An exposed phenylalanine sat at the heart of this site, on a helix running beside an open strand edge. The target was a DUF3906 family protein from Alicyclobacillaceae, and the binder was a nanobody.

Target sequence: MFLYRLEASGQGFPPLSVIVLAESDEQAFLHAQAQIERDFLGSIAIQEFVLVQKKPVVAGQAYTVEKRLDQEEG

Starting nanobody: QVQLQESGGGSVQPGGSLTLSCAASGYTSSIYIMGWFRQAPGKENEGVAAIGIDTGSTTYADSVKGRFTISRDNAKDTVYLRMNSLKPEDTAIYYCASLTRKGSPTSFRLYWGQGTQVTVSS

Folding the sequences together gives this model.
Amino acid sequence: MFLYRLEASGQGFPPLSVIVLAESDEQAFLHAQAQIERDFLGSIAIQEFVLVQKKPVVAGQAYTVEKRLDQEEG
Amino acid sequence: QVQLQESGGGSVQPGGSLTLSCAASGYTSSIYIMGWFRQAPGKENEGVAAIGIDTGSTTYADSVKGRFTISRDNAKDTVYLRMNSLKPEDTAIYYCASLTRKGSPTSFRLYWGQGTQVTVSS
Repeated sequence: MFLYRLEASGQGFPPLSVIVLAESDEQAFLHAQAQIERDFLGSIAIQEFVLVQKKPVVAGQAYTVEKRLDQEEG
Repeated sequence: QVQLQESGGGSVQPGGSLTLSCAASGYTSSIYIMGWFRQAPGKENEGVAAIGIDTGSTTYADSVKGRFTISRDNAKDTVYLRMNSLKPEDTAIYYCASLTRKGSPTSFRLYWGQGTQVTVSS
């Protein structure tokens, strides 16, 4: 079990960090895709992923994610 | 750049089986993960199964576990989705996707096929 941080970009959604618990890179990919689809209505196209971090799940593991400053698109 | 071609879709009765194929061409040595997604009318795109192209590691959505199997050929440029015990809920357009390395070990471009229709009805 790993704690992933992915960055996703494409059309129809702002650039995102996606935090995923998954057993493999394959599972993380499926979960990240599905979560973005659930969070954004309308036509979206995910074009790129970056696997930024992958850590074993242990107490005390964390990621810093920059706060999004522009929230008016909704 | 990678191109993906799906095949094998069609109509079957409940309980039937189909096998989908996805052939990749272009820079196939850069493909890291291939997977299947599906979209039914009025529903969100759903991840179905994925395989690590070099490792053969597989993962499945809970809704298809035990019924669907993803696999790859020896050349690692074609993946298959064997779908058994099909239900009306499996009716969807099925899309092949590749997660392909783009110059670093952690950056990937996502490519999609055109989709193939699977219809399960009495």

All structures and outcomes here were computed predictions of the interface, untested by experiment. Residues are numbered sequentially along each chain, not by an antibody scheme.

The target's central phenylalanine, F29, lay against binder residues I33, F37, L99 and L110. CDR1 and CDR2 met the target's acidic D25 and E26, while T106, F108 and L110 of CDR3 paired their backbones with the target strand at L51, F49 and Q47. Each variant was built on the best design so far, called the reference, and compared with it. All mutations were in the binder.

## Variant 1

K102->R and R109->L, both in CDR3, left predicted binding about the same. Arginine at 102 preserved the salt bridge to target E48. Leucine at 109 traded its own bridge to E48 for simple packing, and binder S107 gained a hydrogen bond to that glutamate, perhaps offsetting the loss. The starting design remained the reference.

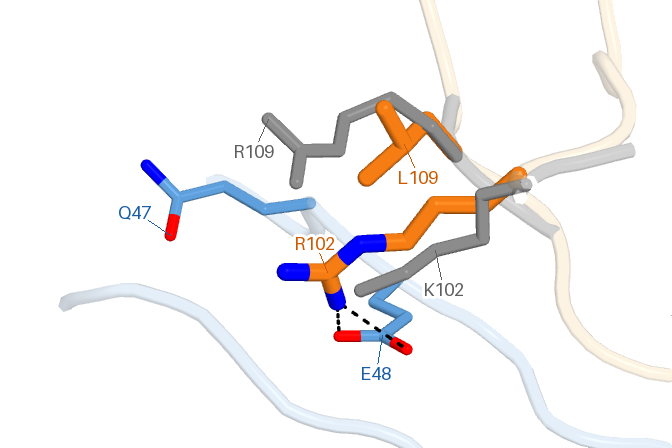
R109->L and K102->R near target Q47 and E48, with old side chains gray, new ones orange and target residues blue. Dashes in these pictures mark polar contacts in a single prediction; some don't hold up in repeat predictions, and the text doesn't count them.

## Variant 2

S57->R in CDR2 with L110->V in CDR3 came out ahead in the prediction. Serine had hardly reached target E26, whereas the long, positive arginine formed a salt bridge with it and rested against target S24. Valine kept the backbone bond to target Q47 and shifted its packing from target F29 and I46 to I46, Q47 and F49.

Either the charge pair or valine's preference for strand conformations could explain the gain. Both mutations were carried into the new reference.

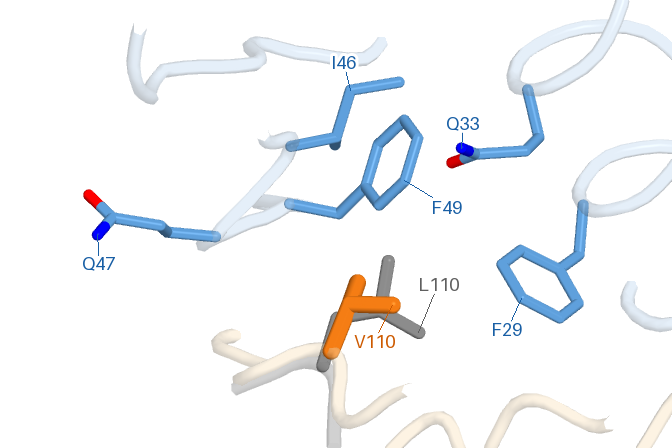
L110->V among target F29, Q33, I46, Q47 and F49.

## Variant 3

The CDR3 pair S107->F and V110->L underperformed in silico. Phenylalanine lay against target E48 and V50, where serine had only grazed the strand, but binder K102 stopped packing against E48. Leucine returned to target F29 and gave up side-chain contact with Q47 and F49. This hinted that valine suited position 110 better, though the phenylalanine could also have been responsible.

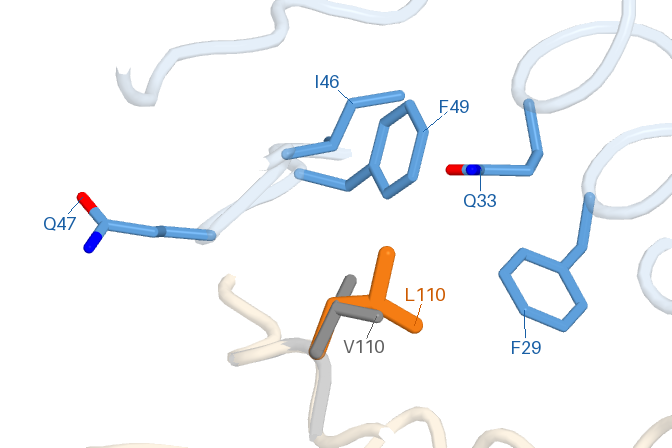
V110->L with target F29, Q33, I46, Q47 and F49.

## Variant 4

S107->V and F108->W, neighbours in CDR3, were predicted to diminish binding. Tryptophan retained the backbone bond to target F49 and spread across target L6, D25, F49 and L51, while valine touched target E48. Meanwhile, binder L99 lost its packing with F49, and binder K102 with E48. The larger ring may have won its contacts by displacing others, so a mutation's surroundings deserve inspection too.

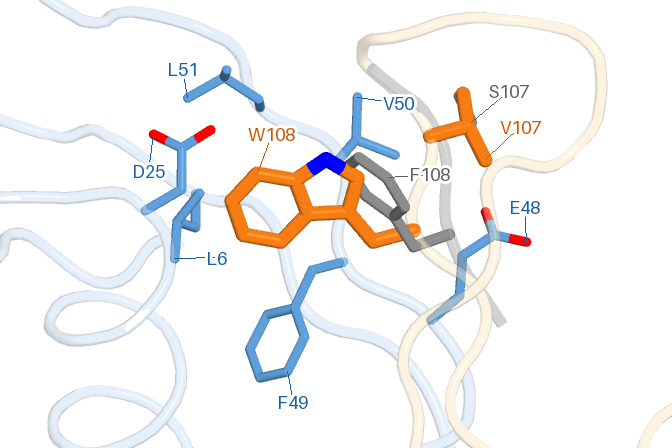
F108->W and S107->V beside target L6, D25, E48, F49, V50 and L51.

## Variant 5

With L99->H and T106->M in CDR3, the design came out far behind in the prediction. Histidine still touched target F29 and F49 and added a hydrogen bond to target Q33. Methionine reproduced threonine's contacts with target L51. Packing around F29 was rearranged, as binder F37 left it and binder Y32 and F108 joined it. Burying a polar ring between aromatics may have been costly, as may losing a strand-favoring threonine.

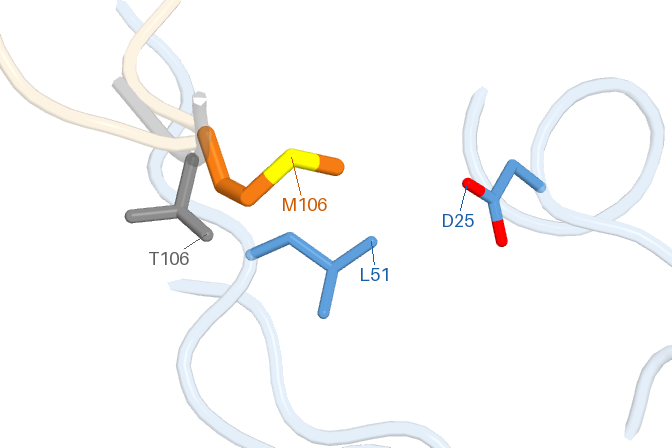
T106->M near target D25 and L51.

## Variant 6

Y32->D in CDR1 and F108->R in CDR3 were expected to hurt severely. Tyrosine had packed against target D25 and hydrogen-bonded to it, and F108 had paired with the target strand. The variant could not be placed reliably, so its contacts were unknown. Plausibly, aspartate repelled D25, and arginine was ill suited to the nonpolar surface around target F49.

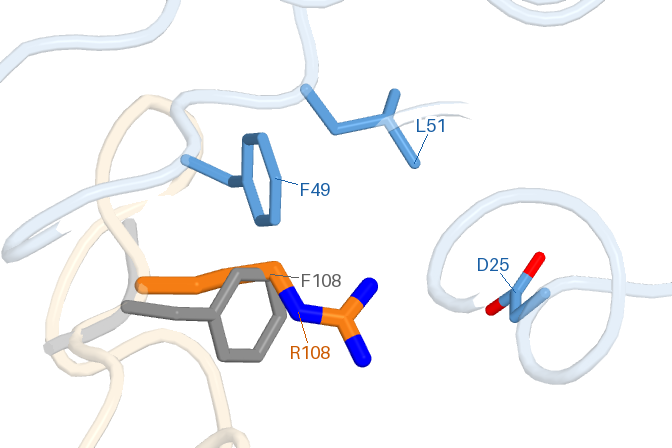
F108->R with target D25, F49 and L51.

## Variant 7

Predicted binding fell sharply with I51->G in CDR2 and F108->G in CDR3. Binder position 51 only brushed target E26 before and after, and G108 kept its backbone bond to target F49. However, binder K102 lost its salt bridge to target E48, and binder T106 its backbone bond to target L51. New hydrogen bonds from binder T55 and K102 did not compensate. Glycine may have loosened CDR3 or removed support beneath CDR2.

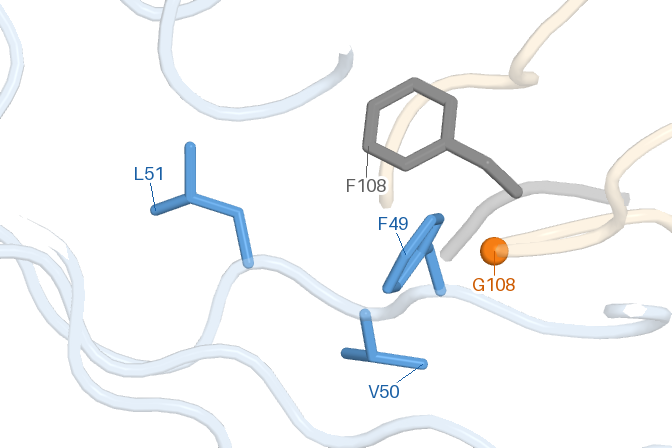
F108->G alongside target F49, V50 and L51.

## Variant 8

Y32->F in CDR1, combined with V110->L in CDR3, underperformed heavily in silico. Phenylalanine still leaned on target D25 but lacked the hydroxyl to hydrogen-bond with it. Leucine again gained target F29 at the expense of F49. Since the leucine had accompanied a milder setback in variant 3, the missing hydroxyl was a reasonable suspect, although it was not tested alone.

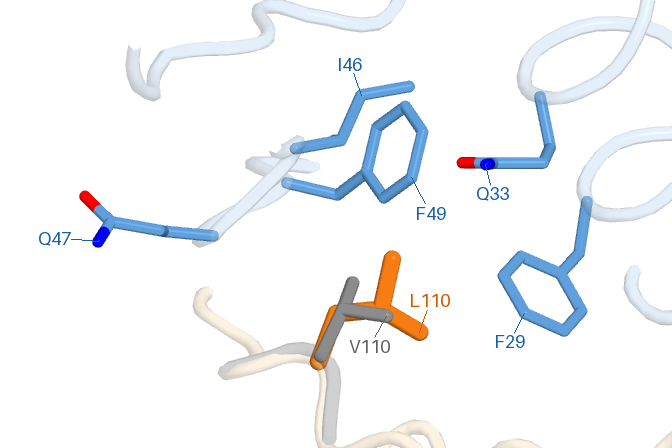
V110->L amid target F29, Q33, I46, Q47 and F49.

## Variant 9

Pairing Y32->F with the CDR2 mutation R57->P was predicted to diminish binding greatly. No dependable model of the complex emerged. Chemically, phenylalanine could not supply tyrosine's hydrogen bond to target D25, nor proline the salt bridge to target E26, so both acids presumably lost a partner. Proline may also have strained the loop.

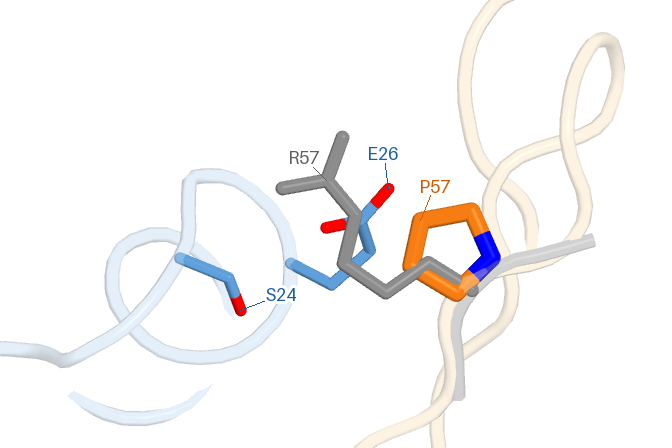
R57->P near target S24 and E26, with the variant overlaid on the reference pose.

## Variant 10

I33->Y in CDR1 and T59->M in CDR2 put the design far behind in the prediction. Isoleucine had fitted against target D25, E26 and F29, and threonine against target E26, Q27 and L30. The larger replacements may have crowded the helix, but the variant's placement was too uncertain to tell.

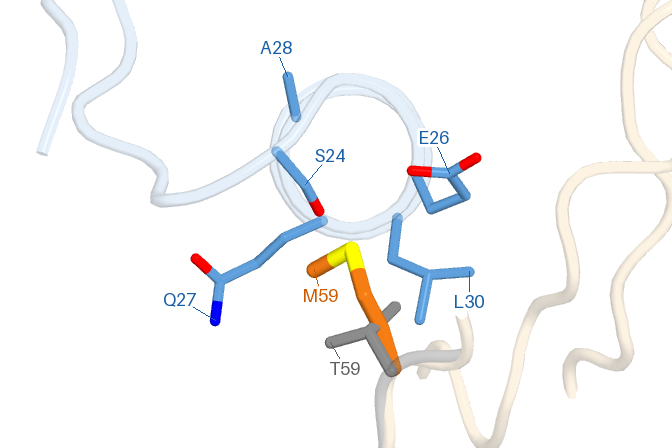
T59->M by target S24, E26, Q27, A28 and L30, with the variant superimposed on the reference pose.

## Variant 11

Y32->R in CDR1 and V110->I in CDR3 were expected to hurt considerably. Arginine formed a salt bridge with target D25 in place of tyrosine's hydrogen bond, and isoleucine kept valine's contacts while adding target F29. These apparently favorable contacts did not explain the result, a reminder that complementary charges alone guarantee nothing.

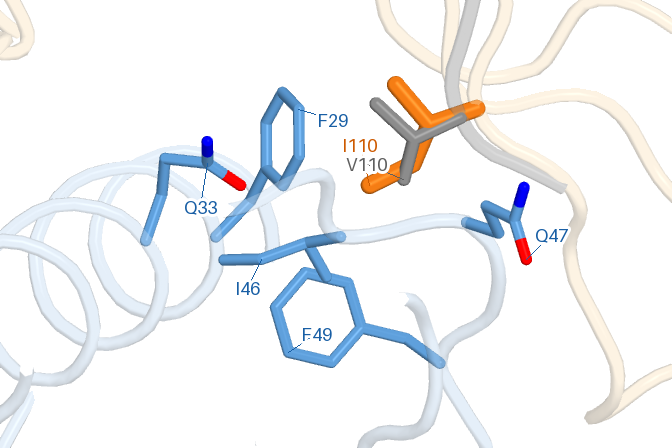
V110->I beside target F29, Q33, I46, Q47 and F49.

## Variant 12

The variant carrying Y32->T in CDR1 and L99->F in CDR3 underperformed by a wide margin in silico. Its position on the target was unresolved. Threonine was probably too short to reach target D25 as tyrosine had, and phenylalanine may have been too bulky for leucine's place against target F29 and F49.

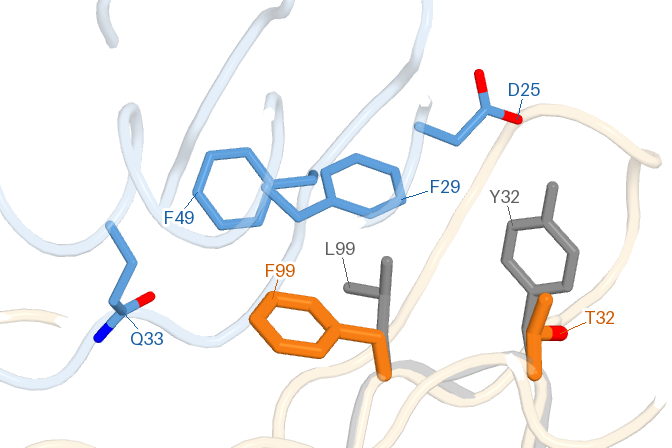
L99->F and Y32->T with target D25, F29, Q33 and F49.

## Variant 13

I33->V in CDR1 and F108->L in CDR3 were predicted to diminish binding markedly. Valine held on to target E26 and F29 but no longer reached D25, and leucine preserved the backbone bond to target F49. Such modest contact changes left the size of the drop unexplained.

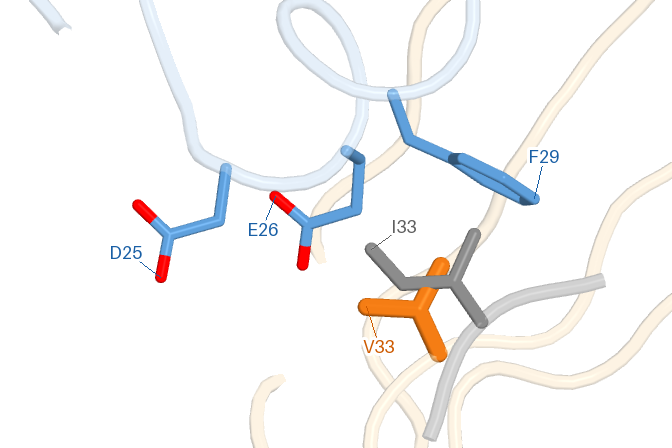
I33->V next to target D25, E26 and F29.

## Variant 14

I33->L in CDR1 and R109->Q in CDR3 were predicted to boost binding. Leucine touched only target E26, giving up D25 and F29. Glutamine hydrogen-bonded to the backbone of target Q47, whereas the reference's arginine had merely skimmed Q47 and E48. Elsewhere, binder F108 settled against target L51 and binder W112 against target A45, while binder T59 and K102 lost packing with target L30 and E48, respectively.

A closer fit along the strand may have outweighed those losses, though neither mutation was isolated. Both entered the new reference.

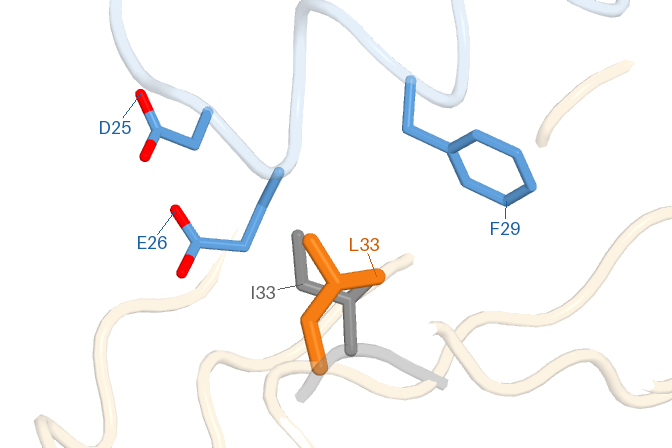
I33->L next to target D25, E26 and F29.

## Variant 15

T106->W and V110->T, both in CDR3, came out far behind the updated reference in the prediction. Their backbone bonds survived, but positions 106 and 108 ceased packing against target L51. Threonine at 110 lost the contacts with target F29 and I46 that valine made in this reference, although binder L33 picked up F29. Threonine resembles valine in shape, so its hydroxyl may have been unwelcome in this nonpolar spot.

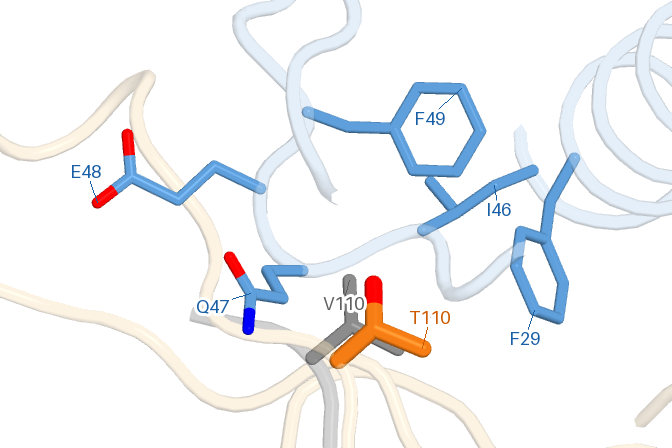
V110->T among target F29, I46, Q47, E48 and F49.

## Variant 16

G52->V in CDR2 with T106->L in CDR3 was expected to hurt substantially. Glycine's backbone had hydrogen-bonded to target E26, and valine replaced that bond with mere packing. Leucine maintained threonine's contacts with target L51. A likely cost was offering a carboxylate a hydrocarbon in place of a polar partner, though the leucine could not be cleared.

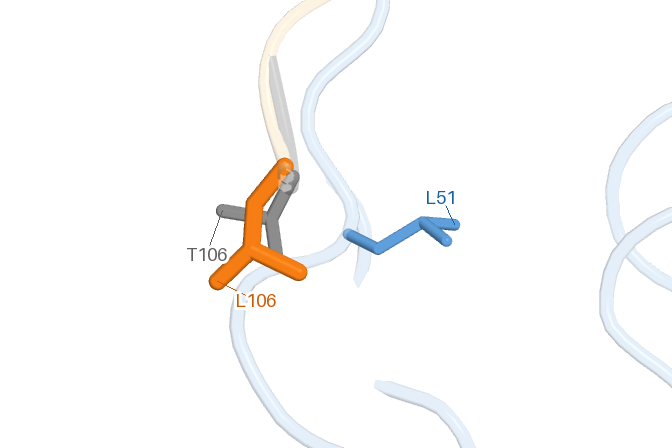
T106->L beside target L51.

## The resulting design

Variant 14 was the best overall, carrying I33->L, S57->R, R109->Q and L110->V. It came out far ahead of the starting nanobody in the prediction, and its interface was modelled with moderate confidence.

Final nanobody: QVQLQESGGGSVQPGGSLTLSCAASGYTSSIYLMGWFRQAPGKENEGVAAIGIDTGRTTYADSVKGRFTISRDNAKDTVYLRMNSLKPEDTAIYYCASLTRKGSPTSFQVYWGQGTQVTVSS

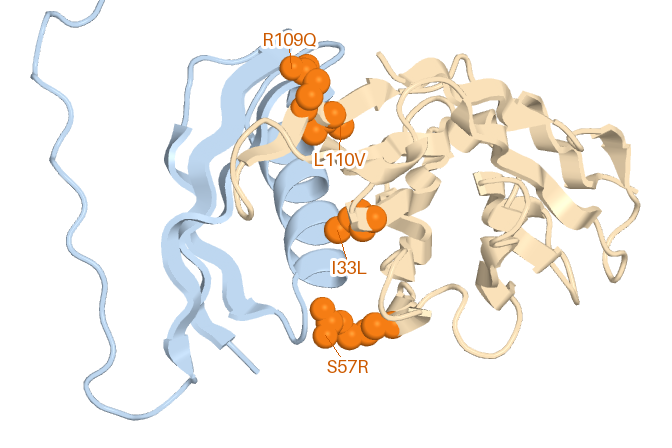
The whole final complex, with the target pale blue, the binder pale orange and side chains that differ from the start as orange spheres.

The predictions favored a CDR3 that paired its backbone with the target strand through T106, F108 and V110. Binder Q109 added a hydrogen bond to that strand, and K102 supplied a positive charge for target E48. Aliphatic L99 and V110, together with framework F37, covered target F29.

At the acidic end of the helix, the favored binder offered a tyrosine at 32 for target D25, and an arginine at 57 and a glycine backbone at 52 for target E26, with a medium-sized leucine at 33 alongside.

Because mutations came in pairs, the cautions are inferences. The predictions disfavored every variant that replaced binder Y32, L99, T106 or F108, as well as those with a side chain at 52, a larger hydrophobic residue at 107, added bulk at 33 and 59, or a departure from valine at 110. Overall, they favored keeping the strand paired and the acids supplied with polar partners over adding bulk for more contact.